# Shaping a nanobody against a DUF7609 domain-containing protein

The target is a DUF7609 domain-containing protein, possibly just one domain of it. The site in question combines a helix, the loop leading into it and neighbouring strands.

Target sequence: MTDQLSIAMQMPDDGVQKGSRKQPSSLTSQIAALEIGECCSKIVAVDKDYLSSLSSIKKGLSDGAYSSVKGAKNRNGMAEAEFSIETSHTITANGHIYAMAIIKRLK

Starting nanobody sequence: QVQLQESGGGLVQAGGSLRLSCAASGSTSSINYMGWYRQAPGKQRELVAVIIDGRILYADSVKGRFTISRDNAKNTVYLQMDSLRPEDTAVYYCNAADLDGSGENYWGQGTQVTVSS

A model of the two together, with the target as the first chain:
């Protein structure tokens, strides 16, 4: 299938709606909320028939993460912030494939 | 540049066996993905078997009948196909990539496998 999933996972548990902080919906908002040493990610499922395109998928994730970091740095107080962006993939024990970009605040 | 050359395809009766080989030549030191896809007439290309970072994945339709292996010294991947069925009839393509680098994706020209009933 050619369907592409956007962010399907939230980092914190989502069991409380009242009296708790709502999950940021955008990668840029998640990046802007990071404390030094924290990370966030964008994860997509990869159809096994497109596994040969995994490098291109990872590059697209990296480019999007870079754009989102740039957007987050436009926020007040972030001119001095530095982030790292890494891509990876994983193959679960059941053979499901995911690609990801991981963004970590460094300062 | 990487070039891929498949061999071992042919005509076989149902229940028979074939062994496909794919030899990689050229700048192969960073290749960490090699495997086999197939395409039957009128159908989309599908994964058959792949070795990715030392892990092996099979399509459900071939598990238990097909075995992929790799000889790193020869830069060659093999597909042993046992208990062949008419629905395995397809062009089989070797595929290789460097999943961590520039992302170059290499394909062979294909080898026909035909399984008669």
């Amino acid at each position: 299938m050619t369907d592409q999933l956007s962010i399907a996972m939230q980092m914190p548990d989502d069991g409380v709606q009242k009296g708790s902080r709502k999950q940021p919906s955008s990668l840029t908002s998640q990046i802007a909320a990071l404390e030094i040493g924290e990370c966030c990610s964008k994860i997509v499922a990869v159809d096994k028939d497109y596994l040969s395109s995994l490098s291109s998928i990872k590059k697209g994730l990296s480019d999007g993460a870079y754009s989102s970091v740039k957007g987050a740095k436009n926020r007040n107080g972030m001119a001095e912030a530095e982030f790292s962006i890494e891509t990876s993939h994983t193959i679960t024990a059941n053979g499901h494939i995911y690609a990801m970009a991981i963004i970590k605040r460094l300062k | 540049q990487v070039q891929l050359q498949e061999s071992g395809g042919g005509l076989v009766q149902a229940g028979g066996s074939l062994r496909l080989s794919c030899a990689a030549s050229g700048s192969t030191s960073s290749i960490n993905y090699m495997g086999w896809y197939r395409q039957a007439p009128g159908k989309q290309r599908e994964l058959v078997a792949v070795i990715i970072d030392g892990r092996i994945l099979y399509a459900d339709s071939v598990k238990g009948r097909f075995t992929i292996s790799r000889d790193n010294a020869k830069n060659t991947v093999y597909l042993q196909m046992d208990s062949l069925r008419p629905e395995d009839t397809a062009v089989y393509y070797c595929n290789a990539a460097d999943l961590d680098g520039s992302g170059e994706n290499y394909w062979g020209q294909g080898t026909q496998v035909t399984v008669s009933s």

Residues are numbered sequentially along each chain, without an antibody numbering scheme. Every structure and outcome here is a computed prediction, and none is confirmed by experiment. Each design is built on and compared with the best so far, called the current lead.

## I52L, R55G and L57Y

Q: The starting nanobody has no reliable pose, so its contacts are unknown. What happens if CDR2 trades isoleucine for leucine, arginine for glycine and leucine for tyrosine?

A: Predicted affinity falls, and the start remains the current lead. There is still no dependable pose to explain why.

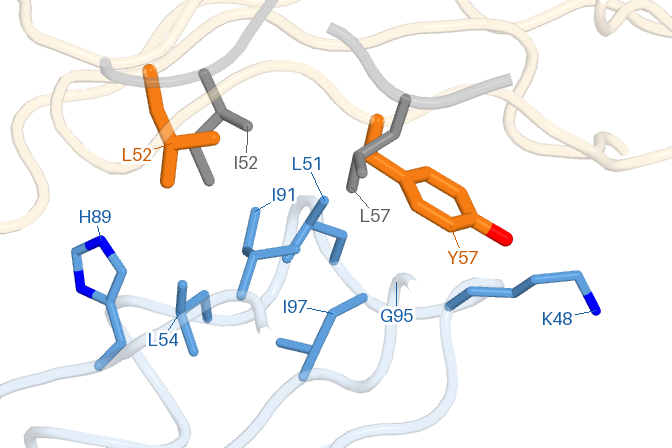
L57Y and I52L, with old side chains gray, new ones orange and target residues, including L51, I91 and I97, blue. Throughout, dashed lines are the polar contacts of just the one model drawn; the description keeps to bonds found in a majority of the models.

## Y33F

Q: Y33 in CDR1 likewise has no assignable contacts. What does removing its hydroxyl do?

A: The design outperforms the start in silico and becomes the current lead. A pose emerges, with F33 against target L51 and S52. The less polar ring may suit that leucine.

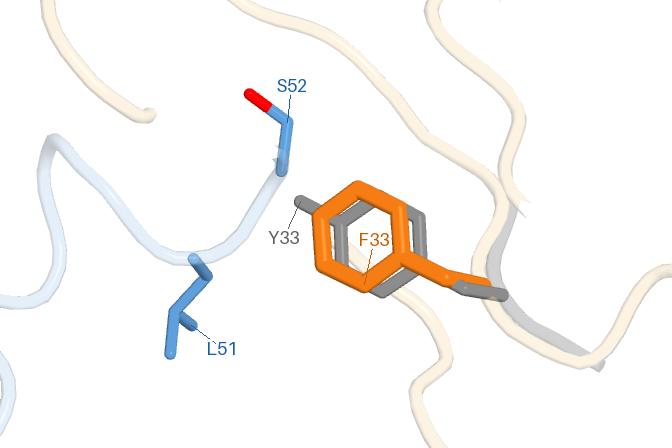
Y33F beside target L51 and S52.

## I52A and D98Y

Q: I52 in CDR2 rests on target I91, while D98 in CDR3 grazes target S55. What if the first shrinks and the second becomes aromatic?

A: Predicted affinity falls sharply, and the pose becomes uncertain. Lost hydrophobic packing is a plausible cause, though D98Y may contribute.

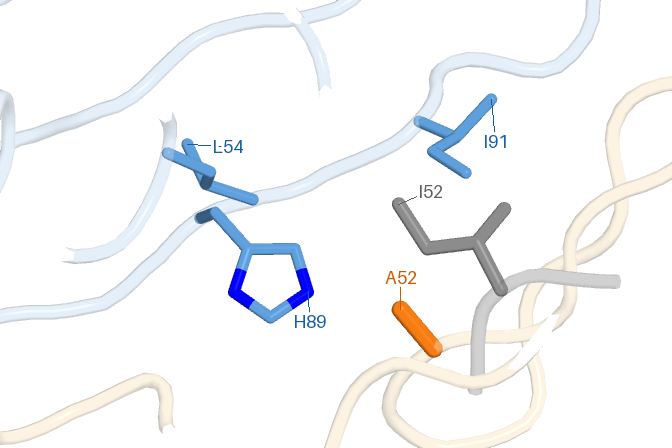
I52A with target L54, H89 and I91.

## F33Y and L99Y

Q: F33 meets target L51 and S52. L99 in CDR3 lies against target L54 and H89, its backbone hydrogen-bonding to target K58. How does tyrosine fare at both positions?

A: The pair is predicted to be highly damaging, leaving no credible pose. Either restoring the hydroxyl or crowding the leucine's space could be responsible.

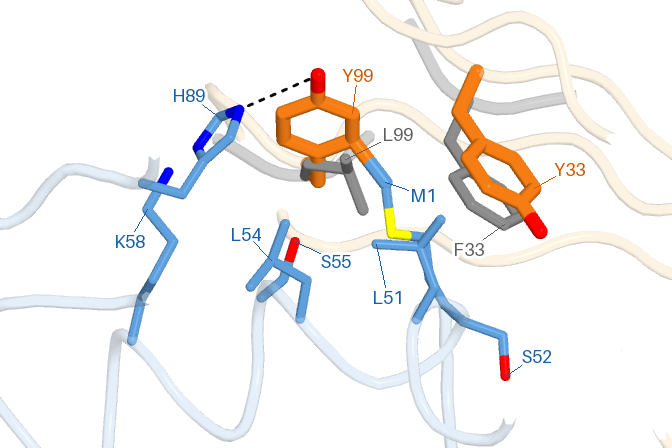
L99Y and F33Y near target L51, S52, L54, K58 and H89.

## F33N and L57M

Q: F33 covers target L51 and S52, and L57 in CDR2 brushes target L51, I91, G95 and I97. What about a small amide and a flexible methionine, respectively?

A: The design underperforms in silico and cannot be placed reliably. Losing the ring may matter, but the changes are not separated.

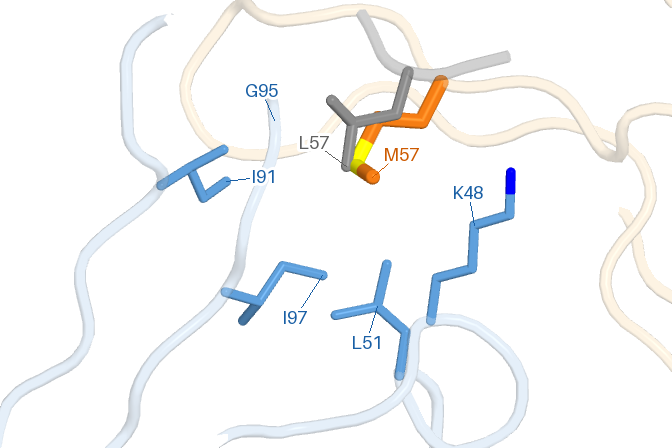
L57M among target K48, L51, I91, G95 and I97.

## N95Q

Q: N95, at the base of CDR3, only just reaches target S52. What does lengthening it by one carbon do?

A: The change is expected to reduce affinity here. The pose becomes unreliable, so contacts offer no explanation.

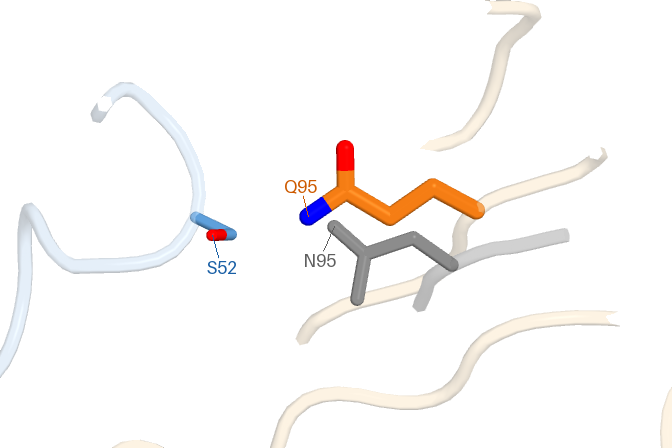
N95Q beside target S52.

## S30G

Q: S30 in CDR1 has no consistent target contact. Does removing its side chain matter?

A: Predicted affinity holds about level, probably because glycine stays out of the interface too. The current lead keeps serine.

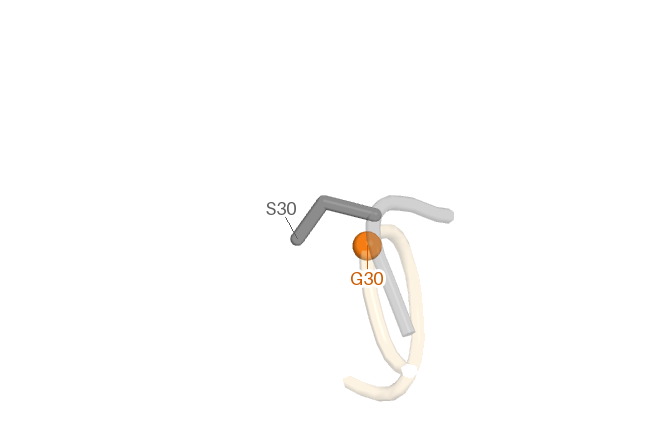
S30G, with no target residue near enough to draw.

## A97Q and N105S

Q: In CDR3, A97 skims target S52, while N105 presses against that serine and hydrogen-bonds to its side chain and backbone. What follows from extending the first and shortening the second?

A: Predicted affinity rises sharply, and both changes enter the current lead. Q97 hydrogen-bonds to the backbone of target L51, S52, L54 and S55 and to the S55 side chain, packing against both serines. S105 keeps only the backbone bond, while binder Y37, N95 and L99 gain packing and F33 and Y37 shed some. Glutamine's long reach to backbone groups is the likeliest benefit, although neither change is tested alone.

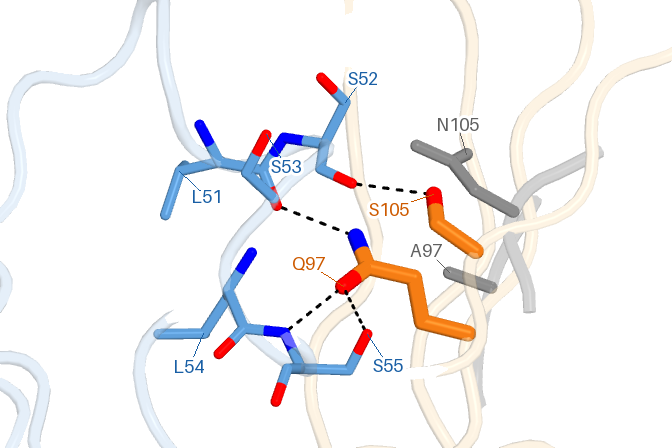
A97Q and N105S along target L51 through S55.

## F33Y, R55A and L57Y

Q: F33 sits on target L51, and L57 on target I91 and I97. R55 in CDR2 leans on target I91 and hydrogen-bonds to the backbone there and at T92. What do two tyrosines and an alanine bring?

A: The design underperforms the current lead in silico. Y33 adds a bond to the target L51 backbone, but A55 only grazes target I91, and Y57 shifts to target K48 and G95. A looser hold on the strands may outweigh the new bond.

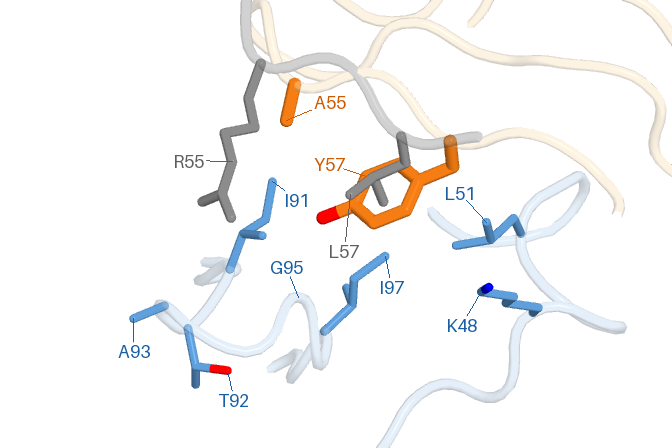
L57Y and R55A near target K48, I91, T92, G95 and I97.

## S105Y

Q: S105 hydrogen-bonds to the backbone of target S52. What does a large aromatic do here?

A: It is predicted to be tolerated, without a gain, and is not kept. Y105 exchanges the bond for packing against target S53 and S56, apparently an even trade.

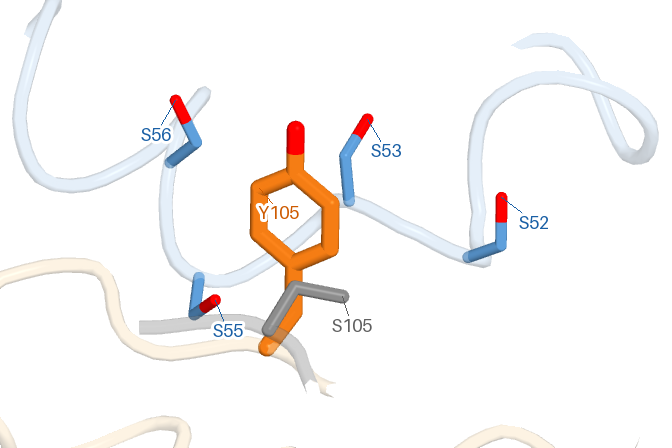
S105Y with target S52, S53, S55 and S56.

## F33V, Y58F and N95K

Q: F33 touches target L51, N95 touches target S52, and Y58 in CDR2 has no regular partner. What if these become valine, lysine and phenylalanine, respectively?

A: Predicted affinity falls steeply, with no trustworthy pose. Valine may be too short, or lysine's charge may sit poorly in the interface.

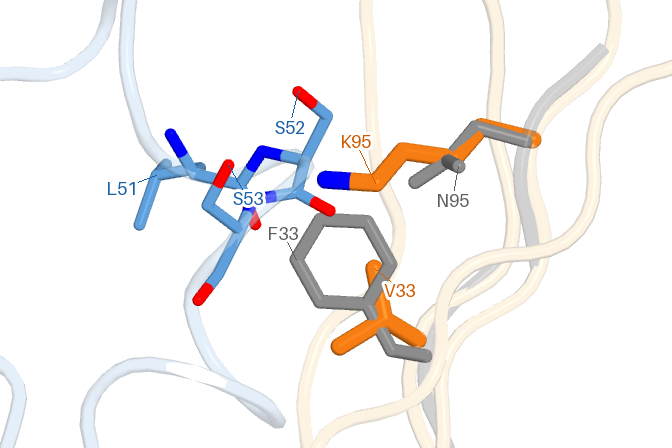
N95K and F33V laid onto the earlier design's pose, beside target L51, S52 and S53.

## Y58F

Q: Y58 makes no lasting target contact. What does losing its hydroxyl do on its own?

A: Predicted affinity is essentially unchanged, and tyrosine stays. F58 merely brushes target K48. This points to F33V, N95K or both as the previous design's problem.

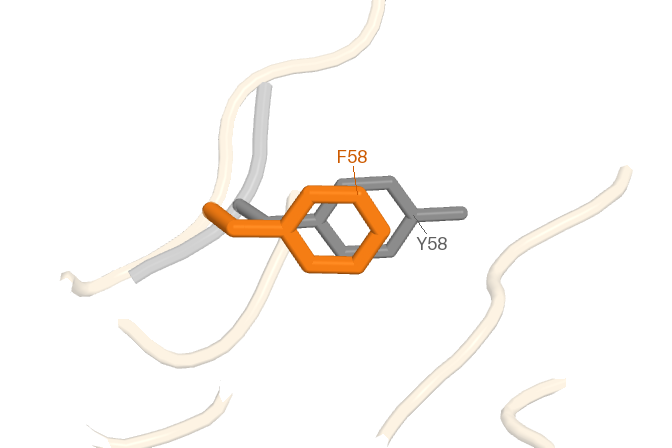
Y58F, with no target residue within drawing distance.

## F33S and I52K

Q: F33 and I52 both contact target L51, and I52 also meets target I91. How do a small polar residue and a charged one compare?

A: They are expected to reduce affinity greatly, and no reliable pose remains. Both remove a hydrophobic partner from a surface that probably needs one.

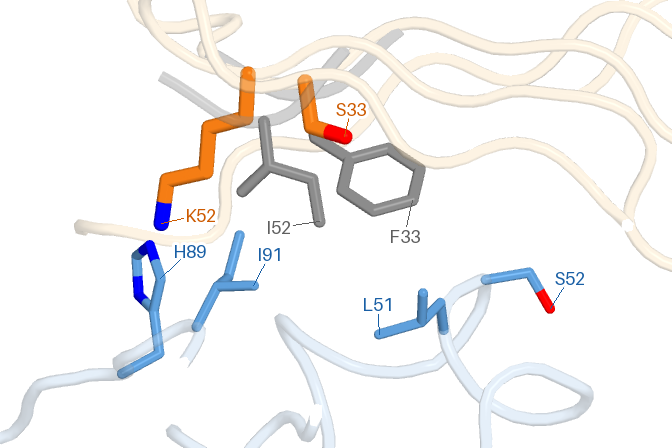
I52K and F33S overlaid on the earlier design's pose, with target L51, S52, H89 and I91.

## L57I, S102Y and S105N

Q: L57 rests on target I91 and I97. In CDR3, S102 grazes target K59 and S105 bonds to the target S52 backbone. What comes of isoleucine, tyrosine and a return to asparagine?

A: The design roughly ties in silico, so the current lead stands. I57 contacts target K48 and I97, while Y102 and N105 repeat their predecessors' contacts. The tie suggests that Q97 supplied most of the earlier gain.

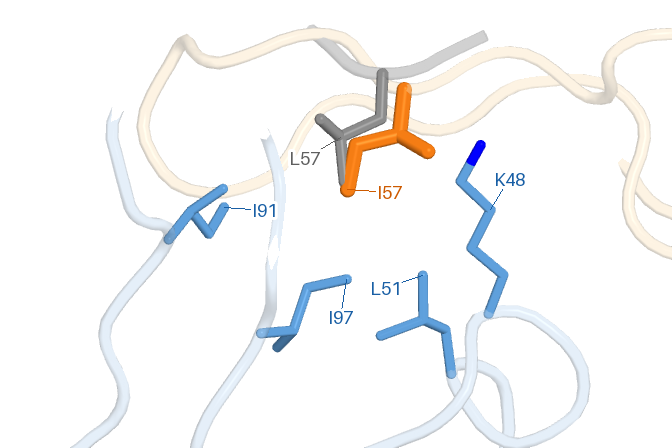
L57I among target K48, L51, I91 and I97.

## I31L, N95Q and G103Q

Q: I31 in CDR1 has no stable contact, N95 lies against target S52, and G103 in CDR3 bonds through its backbone to target S55. What do a leucine and two glutamines do?

A: Together they are expected to enhance affinity, and all three join the current lead. Q103 keeps its backbone bond, packs along target S55, K58 and K59, and hydrogen-bonds to target T87. Q95 adds a bond to the target S52 backbone, while L31 stays out of contact. These gains seem to outweigh bonds lost at binder E104 and S105. N95Q underperformed alone earlier, so it may depend on its new neighbours or simply be offset by them.

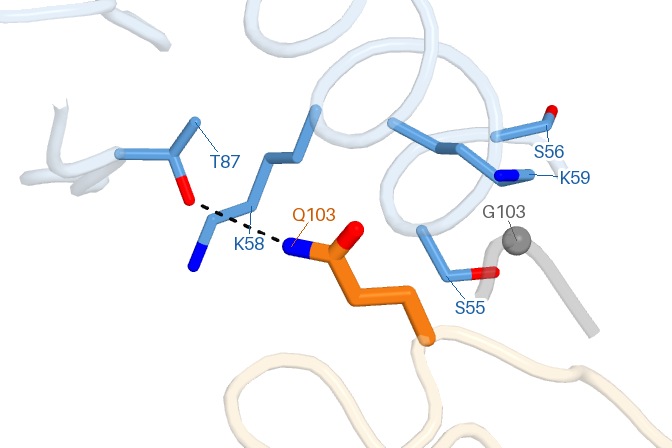
G103Q with target S55, S56, K58, K59 and T87.

## D53E and L99F

Q: D53 in CDR2 hydrogen-bonds to target H89, and L99 nestles among target L54, S55 and H89. What if both grow while keeping their chemical character?

A: The design underperforms badly in silico and loses its defined pose. Space around target H89 may be tight for either larger residue.

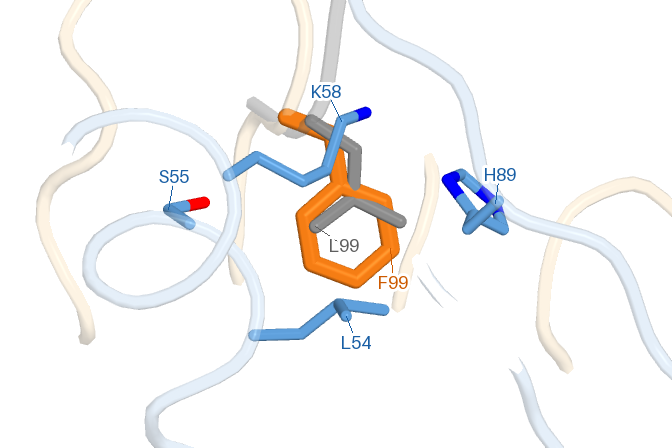
L99F beside target L54, S55, K58 and H89.

## D53R

Q: D53 offers target H89 a short, acidic partner. What does a long, basic one do?

A: Predicted affinity falls a long way, and the pose is uncertain. Arginine probably forfeits the hydrogen bond and may be repelled by target K58.

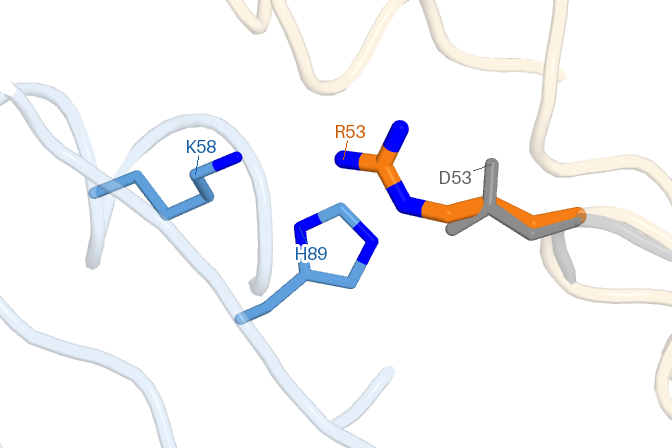
D53R placed on the earlier design's pose, with target K58 and H89.

## L99K

Q: L99 packs against target L54, S55 and H89, with its backbone bonded to target K58. How does lysine fare there?

A: It is predicted to be severely damaging, with no convincing pose. Burying a positive charge beside a target lysine is a likely cost.

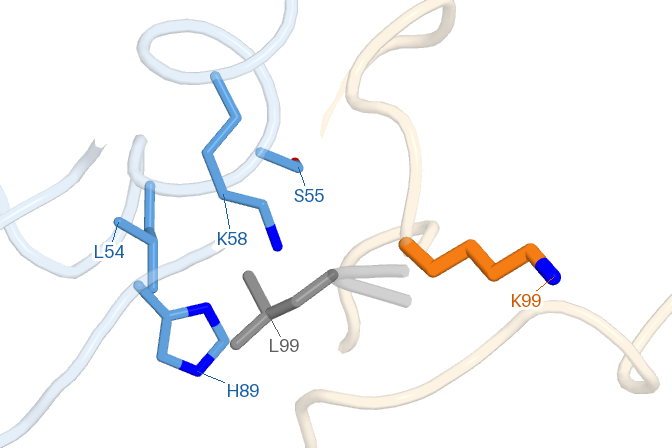
L99K near target L54, S55, K58 and H89.

## I52Y

Q: I52 lies against target I91. What happens with a broader, aromatic side chain?

A: The change is expected to reduce affinity sharply, and the nanobody no longer settles into a clear pose. The ring may be too bulky for this spot.

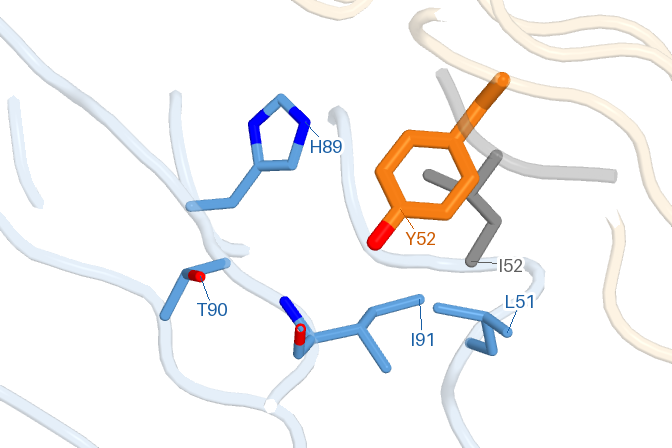
I52Y with target L51, H89, T90 and I91.

## What this target wants from a binder

The best design overall carries I31L, Y33F, N95Q, A97Q, G103Q and N105S. It far outperforms the start in silico, although its modelled interface is only moderately confident.

Final sequence: QVQLQESGGGLVQAGGSLRLSCAASGSTSSLNFMGWYRQAPGKQRELVAVIIDGRILYADSVKGRFTISRDNAKNTVYLQMDSLRPEDTAVYYCQAQDLDGSQESYWGQGTQVTVSS

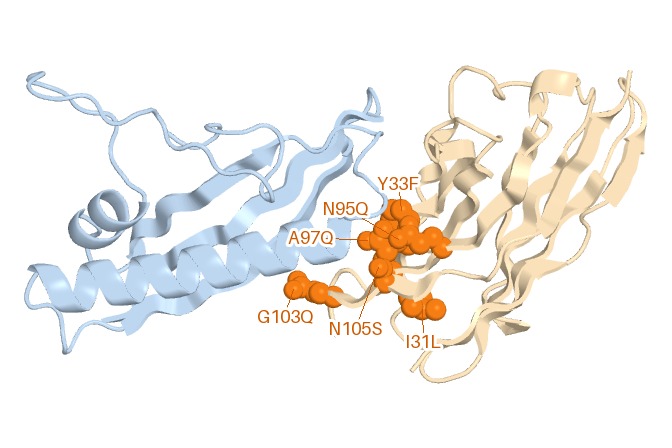
The final complex, with the target pale blue, the binder pale orange and side chains that differ from the start as orange spheres.

Along the target's loop and helix, the predictions favor long, neutral hydrogen-bonding side chains in CDR3. Q97 has the strongest support, while Q103, which reaches target T87, and Q95 appear favorable only as part of a group. Binder D100 adds a salt bridge to target K58, and framework Y37 and W107 pack around target S52.

They also favor closely fitted hydrophobic residues: F33 on target L51, I52 on target I91, leucine or isoleucine at binder position 57 on target I97, and L99 between target L54 and H89. Binder D53 and R55 secure the strands with hydrogen bonds.

The predictions argue against extra bulk or positive charge at binder positions 52, 53 and 99. Every design that replaces F33 also scores as a weaker predicted binder, though always alongside other changes. Binder positions 30, 58, 102 and 105 appear to tolerate the substitutions tried, with little expected gain.